# Designing a minibinder against D-aminoacyl-tRNA deacylase

The target is D-aminoacyl-tRNA deacylase: MIALIQRVSEAAVRVDGEVVGEIDTGLLVLLGVEKDDDEAKAKRLMERVTTYRVFEDDEGKMNLNVKQVNGKVLVVSQFTLPADTKKGTRAGFSRGAHPADAERLYDYFSDLCEQELPTERGRFAADMKVSLINDGPVTFWLQV

Starting binder: GVRMEIKFFRDYKEFIKAVIEGEGKPFLIVLIYKSKKGNVMIVIIALYKGKLYEMIYLSYKEFSNLNEEELIEKAREKAKEFVKEVLSR

This is the structural model for those sequences.
Amino acid sequence: MIALIQRVSEAAVRVDGEVVGEIDTGLLVLLGVEKDDDEAKAKRLMERVTTYRVFEDDEGKMNLNVKQVNGKVLVVSQFTLPADTKKGTRAGFSRGAHPADAERLYDYFSDLCEQELPTERGRFAADMKVSLINDGPVTFWLQV
Amino acid sequence: GVRMEIKFFRDYKEFIKAVIEGEGKPFLIVLIYKSKKGNVMIVIIALYKGKLYEMIYLSYKEFSNLNEEELIEKAREKAKEFVKEVLSR
């Protein structure tokens, strides 16, 4: 399971011109669900995302996680990440999950985030326009 | 005005590397990806006056029937629109 995280000062998801999720300071999380992912991986990835130290402390060092800065997460389902992660490898891990599994685990991951901090979501499998300002830039690829 | 040349990418890791390794100069980069099932992602990033502005199109329907040449032209159109928005801020 893959999370491409970006530190943002703002982010929003629009579907058919309407905002369906938005945050100020926090993380935009592009979530890629891979074949054979399960709830244990979703929980482990959520823990890595929400504890990842990418926010600056008072001395300008990236020592704080998103919860410590009272930030929010915006979780957006992403169908292309699994396809690009396994160059030179012919394993099933380079393919995305079946849509039903992807939706279930996207919802589960998002629910877990919401138990930890304010969480907003895109719309699974909708045509989405996602706008953001990357605060840094700070971008990390997390995979479990 | 400011003119930024569009640089296109098709590999996500190379695209992210370009974002991270940005030289602090204004740039405009575009990633175009189409899955085997026809799902399309277009990512547009503009670095302008120290801020990194980004727009992501995730399309399951709207762009699904476009061929490669049509996708490049669609992405170019969206990138030009996005740059106008960024320069107006």
């Amino acid at each position: 399971m893959i999370a491409l995280i970006q530190r943002v000062s703002e982010a929003a998801v629009r579907v058919d011109g309407e905002v369906v999720g938005e945050i100020d300071t926090g993380l935009l999380v592009l979530l890629g669900v891979e074949k054979d992912d399960d709830e244990a991986k979703a929980k482990r990835l959520m823990e890595r995302v929400t504890t990842y130290r990418v926010f600056e402390d008072d001395e300008g060092k990236m020592n704080l996680n998103v919860k410590q800065v009272n930030g929010k997460v915006l979780v957006v389902s992403q169908f292309t990440l699994p396809a690009d992660t396994k160059k030179g490898t012919r394993a099933g891990f380079s393919r995305g999950a079946h849509p039903a599994d992807a939706e279930r685990l996207y919802d589960y991951f998002s629910d877990l985030c919401e138990q930890e901090l304010p969480t907003e979501r895109g719309r699974f499998a909708a045509d989405m326009k996602v706008s953001l300002i990357n605060d840094g830039p700070v971008t990390f690829w997390l995979q479990v | 005005g400011v003119r930024m040349e569009i640089k296109f990418f098709r590999d996500y890791k190379e695209f992210i590397k370009a974002v991270i390794e940005g030289e602090g100069k204004p740039f405009l980069i575009v990633l175009i990806y189409k899955s085997k099932k026809g799902n399309v992602m277009i990512v547009i990033i503009a670095l302008y006056k120290g801020k990194l502005y980004e727009m992501i199109y995730l399309s399951y329907k709207e762009f699904s029937n476009l061929n490669e040449e049509e996708l490049i032209e669609k992405a170019r159109e969206k990138a030009k629109e996005f740059v106008k928005e960024v320069l107006s801020r």

Every structure and change in binding described here is a computed prediction, not a measurement.

## The binder's fourth strand and its surroundings

The first variant makes two replacements in the binder, Tyr33→Pro and Leu58→His, and scores far below the starting design, which remains the current lead. Tyr33, in the second strand, rests against target Thr80 and Asp84; proline loses both and generally suits strands poorly. In the fourth strand, His58 keeps the backbone hydrogen bond to target Met128 and adds a bond to the Ser77 backbone, but gives up leucine's contact with Phe79. Either replacement could be responsible.

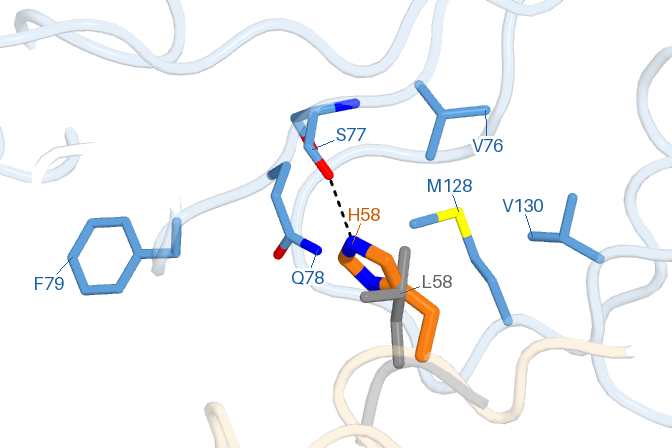
Leu58→His beside target Ser77, Gln78, Phe79 and Met128, with the old side chain gray, the new one orange and target residues blue. The close-ups each come from a single predicted structure, whose polar contacts are dashed; the text goes by what most predictions agree on, which may be fewer bonds.

Together, Ile56→Lys, Ser59→Asp, Lys61→Gln and Glu62→Gln are predicted to diminish binding sharply. No reliable complex emerges, so any explanation rests on the old contacts. Ile56 lies against target Leu132, a nonpolar spot ill suited to lysine. Ser59 and the backbone of loop residues 61 and 62 hydrogen-bond to target Asp127, which might repel the new aspartate.

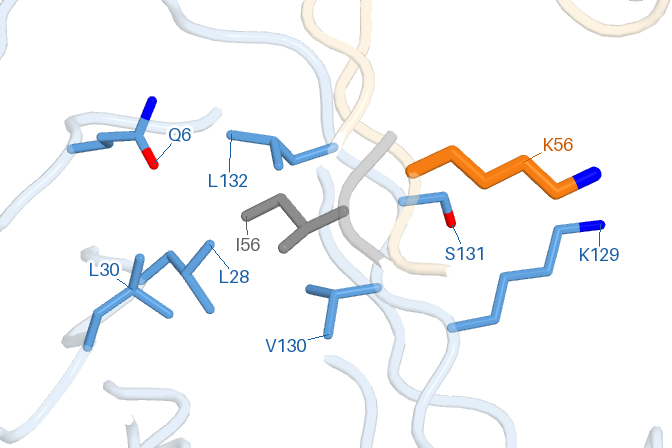
Ile56→Lys laid onto the earlier pose, near target Val130 and Leu132.

Combining Tyr12→Val with Met55→Asn is predicted to be neutral, and neither is kept. Tyr12, in the first helix, meets target Leu4, Leu81 and Asp84, whereas valine only grazes Leu81. Asn55 likewise loosens the fourth strand's contact with target Lys129 and Ser131. A new salt bridge from binder Glu85 to Lys129 may offset these losses.

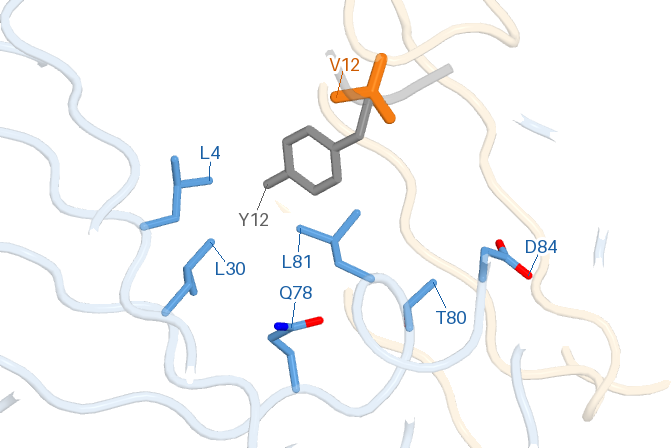
Tyr12→Val beside target Leu4, Leu81 and Asp84.

A variant with Pro26→Glu, Glu54→Gln, Met55→Arg and Leu58→Ile outperforms the start in silico and becomes the current lead. Loop position 26 stays clear of the target, and Gln54 preserves the hydrogen bonds to target Gln6 and the Leu132 backbone. Arg55 gains a hydrogen bond to target Ser131, though it sits near the positive Lys129. Ile58 still pairs with target Met128 but loses contact with Gln78 and Phe79. The new bond and isoleucine's preference for strands may help, but no single replacement can be credited.

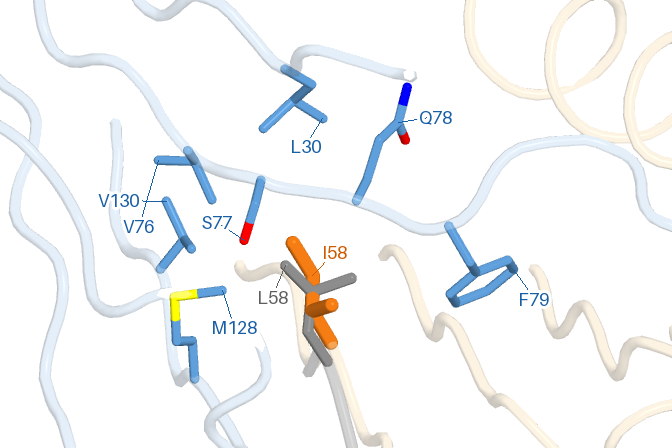
Leu58→Ile among target Gln78, Phe79 and Met128.

## The first helix and the neighboring sheet

The set Tyr12→Ser, Ile20→Phe, Lys37→Glu and Arg89→Leu is computed to be strongly unfavorable. Where this binder would sit is uncertain. In the current lead, Tyr12 hydrogen-bonds to target Gln78 and touches Leu81 and Trp141, Ile20 meets target Thr139, and the terminal Arg89 forms a salt bridge with target Glu10. Loop residue Lys37 has no lasting partner. Lost aromatic packing, crowding at position 20 or the missing charge could each contribute.

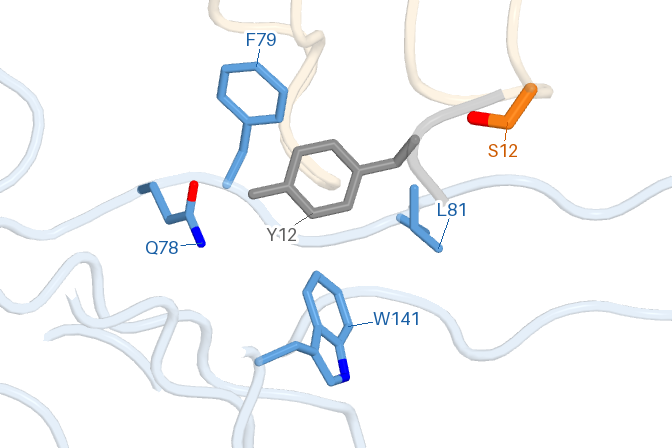
Tyr12→Ser laid onto the earlier pose, near target Gln78, Leu81 and Trp141.

With Glu23→Thr and Gly24→Lys in the first helix, the design scores far below the current lead. It yields no dependable model of the complex. Glu23 lies against target Pro137 and hydrogen-bonds to Thr139, which the shorter threonine may fail to reach, while Gly24 has no stable contact to lose.

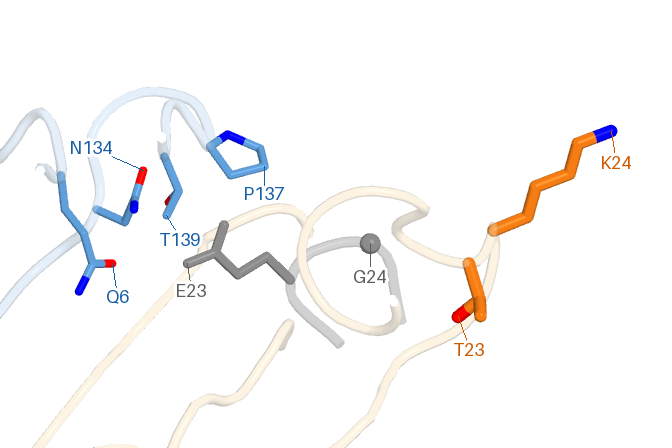
Glu23→Thr and Gly24→Lys laid onto the earlier pose, near target Pro137 and Thr139.

Pairing Glu23→Asp with Ile58→Val is predicted to be deleterious. Each side chain loses one carbon. Val58 retains its contacts with target Met128, but Asp23 lets go of target Pro137 and Thr139, and the binder shifts. This suggests that negative charge at position 23 is insufficient without glutamate's reach.

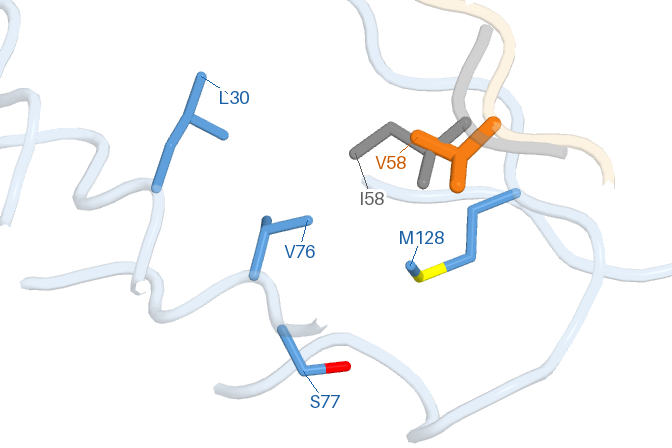
Ile58→Val beside target Leu30, Val76 and Met128.

Gly24→Lys and Tyr53→Phe are together predicted to boost binding, and both enter the current lead. Lys24 makes no persistent target contact, and Phe53, in the fourth strand, covers target Ile133 as tyrosine did. Elsewhere, binder Glu23 gains a hydrogen bond to target Gln6, and binder Ser59 regains one to target Asp127. Lysine may steady the helix better than glycine, although the local contacts do not explain the gain. Its presence here also makes Thr23 the likelier problem in the earlier Thr23 and Lys24 pair.

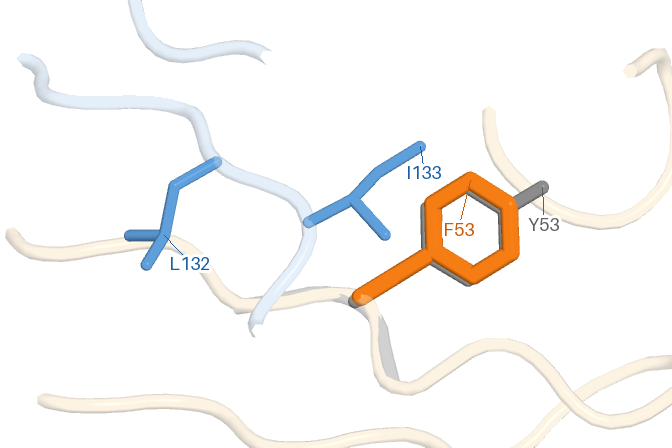
Tyr53→Phe beside target Leu132 and Ile133.

The variant carrying Glu23→Lys and Ile56→Ala underperforms badly in silico. Lys23 loses glutamate's hydrogen bonds to target Gln6, Asn134 and Thr139. Ala56 keeps its backbone bond to target Val130 but no longer fills the space against Val130 and Leu132. The binder shifts, plausibly because a polar anchor and a nonpolar one go at once.

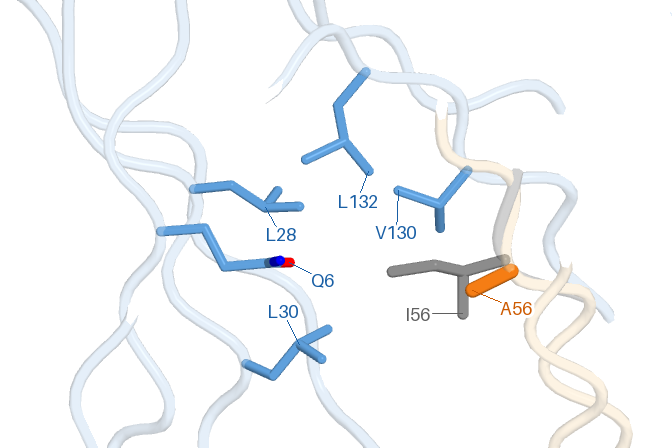
Ile56→Ala beside target Val130 and Leu132.

Introducing Lys37→His, Met41→Phe, Lys51→Arg and Lys61→Met is predicted to be neutral, so the current lead stands. His37 settles against target Thr80 and Leu81 and forms a backbone bond with Ala83. In the third strand, position 41 trades target Phe79 for Gln78, while Arg51 and Met61 preserve contacts with target Ile133 and Asp127, respectively. Binder Tyr33 and Asn39 also lose Phe79, so gains and losses may cancel.

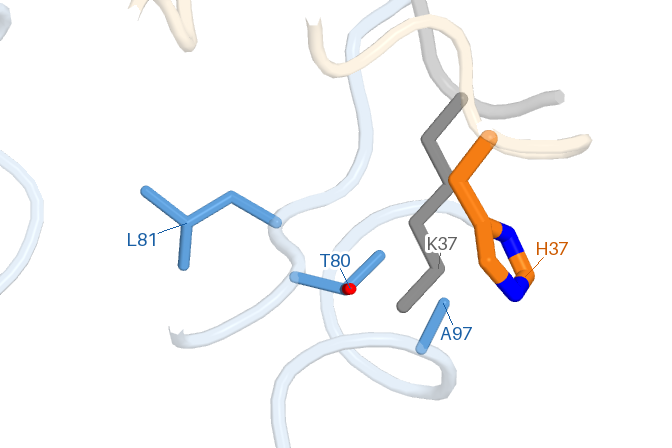
Lys37→His near target Thr80, Leu81 and Ala97.

Ile16→Trp with Ser59→Ala is computed to be highly unfavorable. The binder cannot be placed with confidence. Ile16 fits against target Leu4 and Trp141, where tryptophan may be too bulky, and Ala59 lacks a hydroxyl to offer target Asp127.

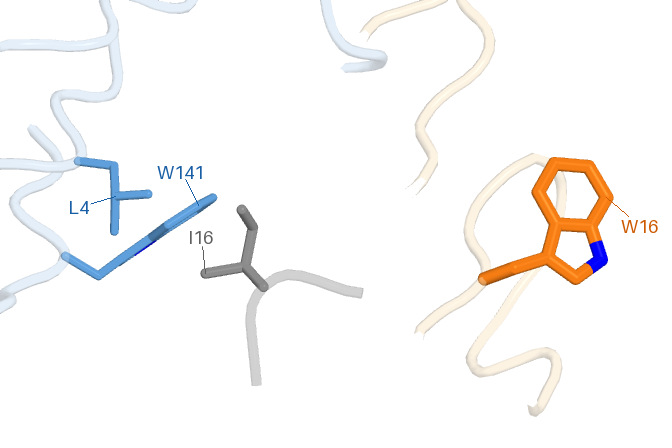
Ile16→Trp laid onto the earlier pose, beside target Leu4 and Trp141.

## Around target Lys129, Val130 and Phe79

A variant combining Ile20→Leu, Glu23→Leu, Arg55→Gln and Glu85→Val scores far below the current lead. Gln55 maintains arginine's contact with target Lys129 and its bond to Ser131, and Glu85, in the second helix, had only brushed Lys129. Suspicion therefore falls on the first helix, where Leu20 leaves target Thr139 and Leu23 cannot supply glutamate's hydrogen bonds.

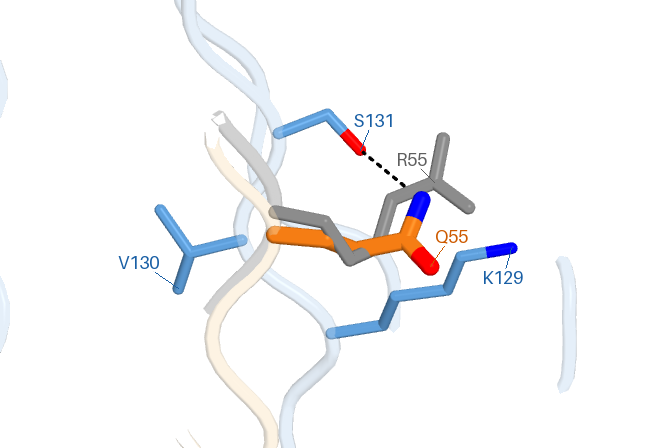
Arg55→Gln beside target Lys129 and Ser131.

Ile20→Arg plus Arg55→Gly is predicted to diminish binding. Arg20 only skims target Thr139, and Gly55 has no side chain to lay along target Lys129 or bond to Ser131. Glycine may also loosen the strand. Binder Glu85 gains a salt bridge to Lys129, apparently without making up the difference.

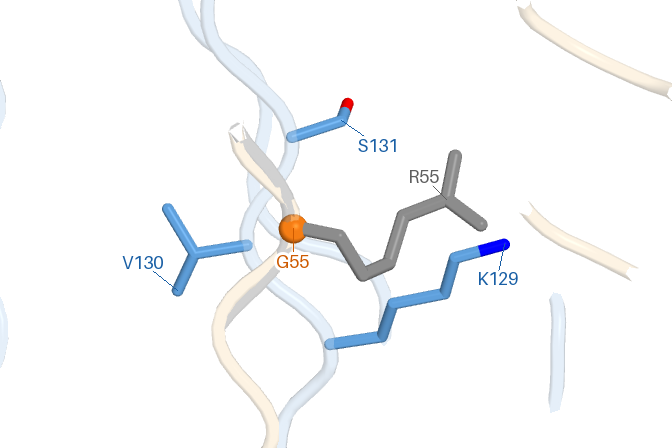
Arg55→Gly opposite target Lys129, Val130 and Ser131.

Making Tyr12→Phe and Arg55→Glu together is predicted to be severely deleterious. Glu55 turns a like-charge pairing with target Lys129 into a salt bridge, but loses the bond to Ser131. Phe12 loses the hydrogen bond to target Gln78 and most of tyrosine's packing, and binder Ile16 and Glu23 shed contacts too. An attractive charge pair thus does not ensure a better prediction overall.

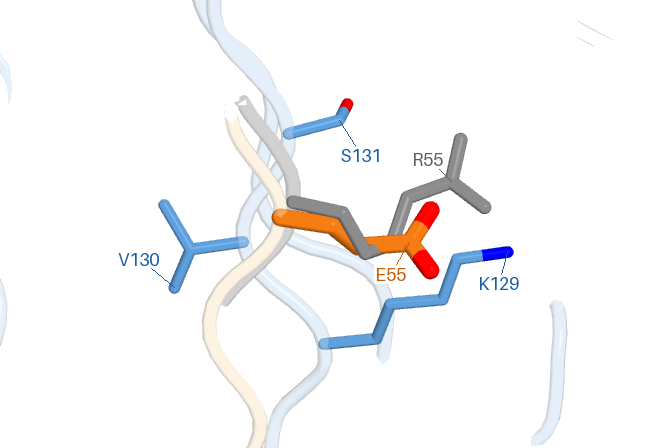
Arg55→Glu beside target Lys129 and Ser131.

With Asn39→Tyr, Met41→Asp, Phe53→Met and Ser59→Asn, the design greatly underperforms in silico. The binder moves and all four positions disengage: 39 and 41 from target Phe79, 53 from Ile133, and 59 from Asp127. Placing a charged aspartate next to the Phe79 ring is one plausible cause.

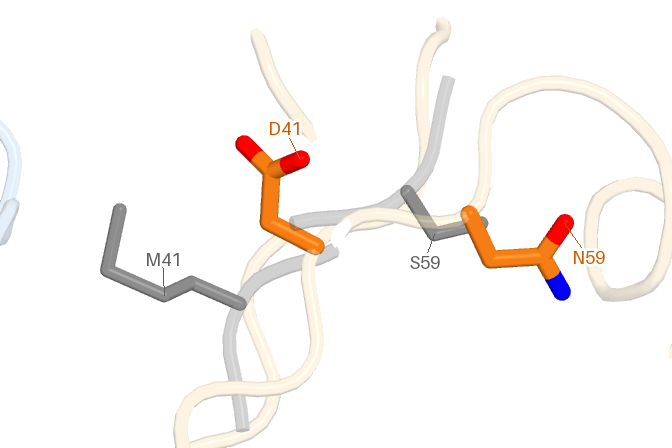
Met41→Asp and Ser59→Asn, with the old binder laid onto the new pose and no target residue close enough to draw.

The combination of Glu23→Thr, Phe53→Tyr, Arg55→Glu and Asn65→Lys is computed to be very unfavorable. Tyr53 still covers target Ile133, and loop position 65 stays out of contact. Glu55 again gains the salt bridge to target Lys129 at the expense of the Ser131 bond, while Thr23 loses glutamate's whole network. These last two are the likeliest causes.

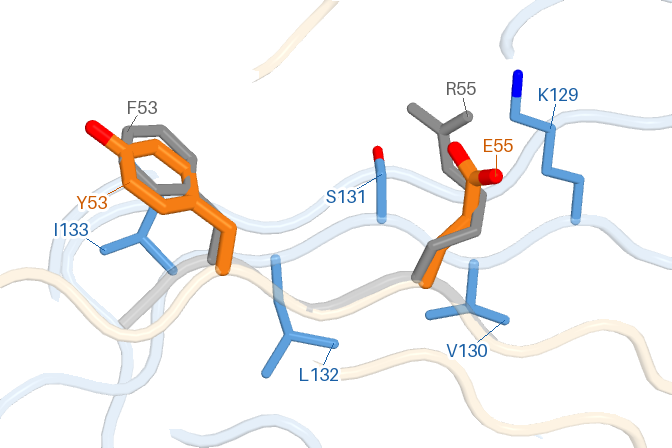
Arg55→Glu and Phe53→Tyr along target Lys129, Ser131 and Ile133.

Glu23→Arg with Ile56→Leu scores far below the current lead. Arg23 touches target Pro137 but makes none of glutamate's hydrogen bonds. Leu56 stays on target Val130 while exchanging Leu132 for Leu30. Binder Tyr12 and Ile16 also lose contacts, suggesting that the first helix sits less well.

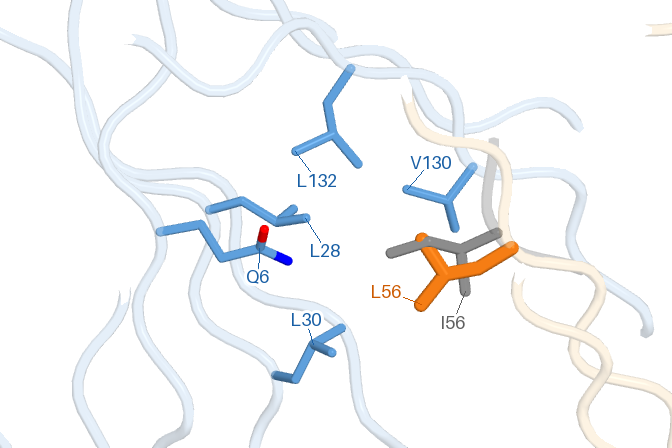
Ile56→Leu among target Leu30, Val130 and Leu132.

The replacements Tyr57→Leu and Arg89→Phe are predicted to diminish binding greatly. No trustworthy arrangement of the complex is found. In the current lead, the Tyr57 ring lies along target Lys129 and Arg89 pairs with target Glu10, so losing either the flat ring or the charge could matter.

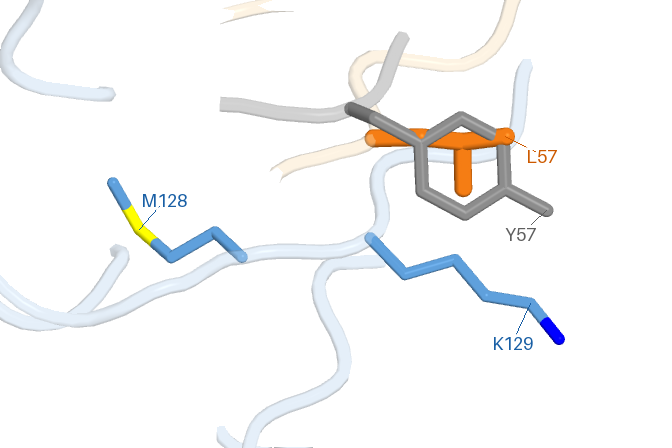
Tyr57→Leu laid onto the earlier pose, beside target Met128 and Lys129.

A variant with Lys13→Arg, Lys51→Gln, Ile56→Glu and Tyr60→Leu is predicted to be strongly deleterious. Helix position 13 remains peripheral, and Gln51 eases away from target Ile133. Glu56 keeps its backbone bond but loses the packing against target Val130 and Leu132, a surface that probably disfavors charge. Leu60 meets target Asp127 but abandons tyrosine's contacts with Phe79, Ala125 and Ala126, and the binder shifts.

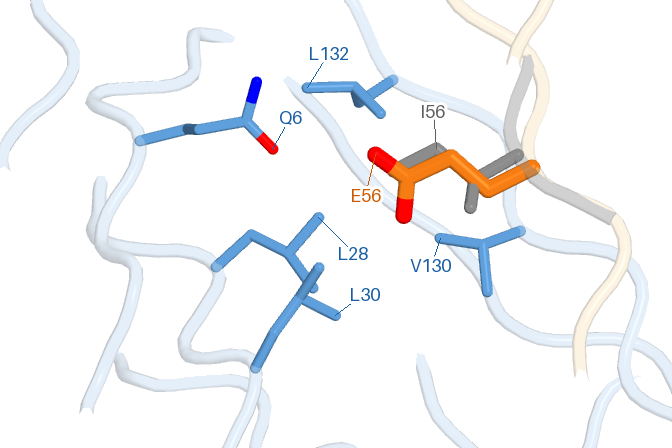
Ile56→Glu among target Leu28, Leu30, Val130 and Leu132.

## The whole interface

The best design overall is: GVRMEIKFFRDYKEFIKAVIEGEKKEFLIVLIYKSKKGNVMIVIIALYKGKLFQRIYISYKEFSNLNEEELIEKAREKAKEFVKEVLSR

It carries Gly24→Lys, Pro26→Glu, Tyr53→Phe, Glu54→Gln, Met55→Arg and Leu58→Ile. It scores far above the start, and its interface is confidently predicted.

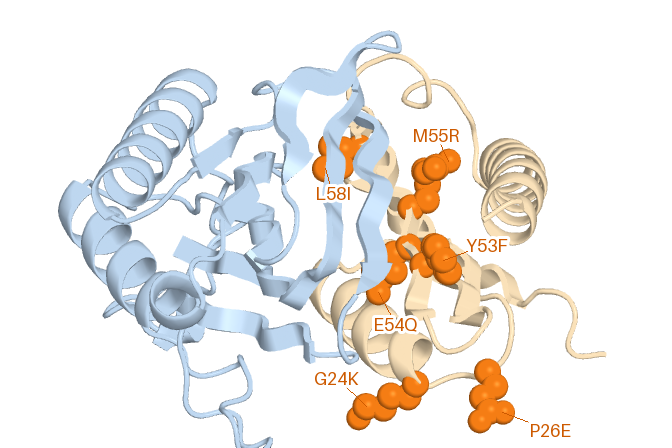
The final complex, with the target pale blue, the binder pale orange and side chains that differ from the start as orange spheres.

The predictions favor a binder that pairs a strand with the target's, joining the backbones of binder residues 52, 54, 56 and 58 to target Asn134, Leu132, Val130 and Met128. Side-chain preferences are inferences, since every variant changes several positions. Along this strand they point to branched, nonpolar isoleucine at 56 and 58, aromatic rings at 53 and 57 for target Ile133 and Lys129, and long polar side chains at 54 and 55 for target Gln6 and Ser131.

On the first helix, the predictions favor Glu23, which reaches target Gln6, Asn134 and Thr139, supported by isoleucines at 16 and 20. Tyr12 adds packing and a hydrogen bond, although valine is tolerated there in one early variant. Binder Tyr33, Asn39, Met41 and Tyr60 gather around target Phe79, binder Ser59 and the following loop hydrogen-bond to target Asp127, and binder Arg89 complements target Glu10.

The clearest things to avoid are replacements of Glu23 or Ile56: every variant that alters either scores lower, even with a similar side chain. Glycine or glutamate at 55 and nonpolar residues at 89 also appear only in variants with weaker predicted binding.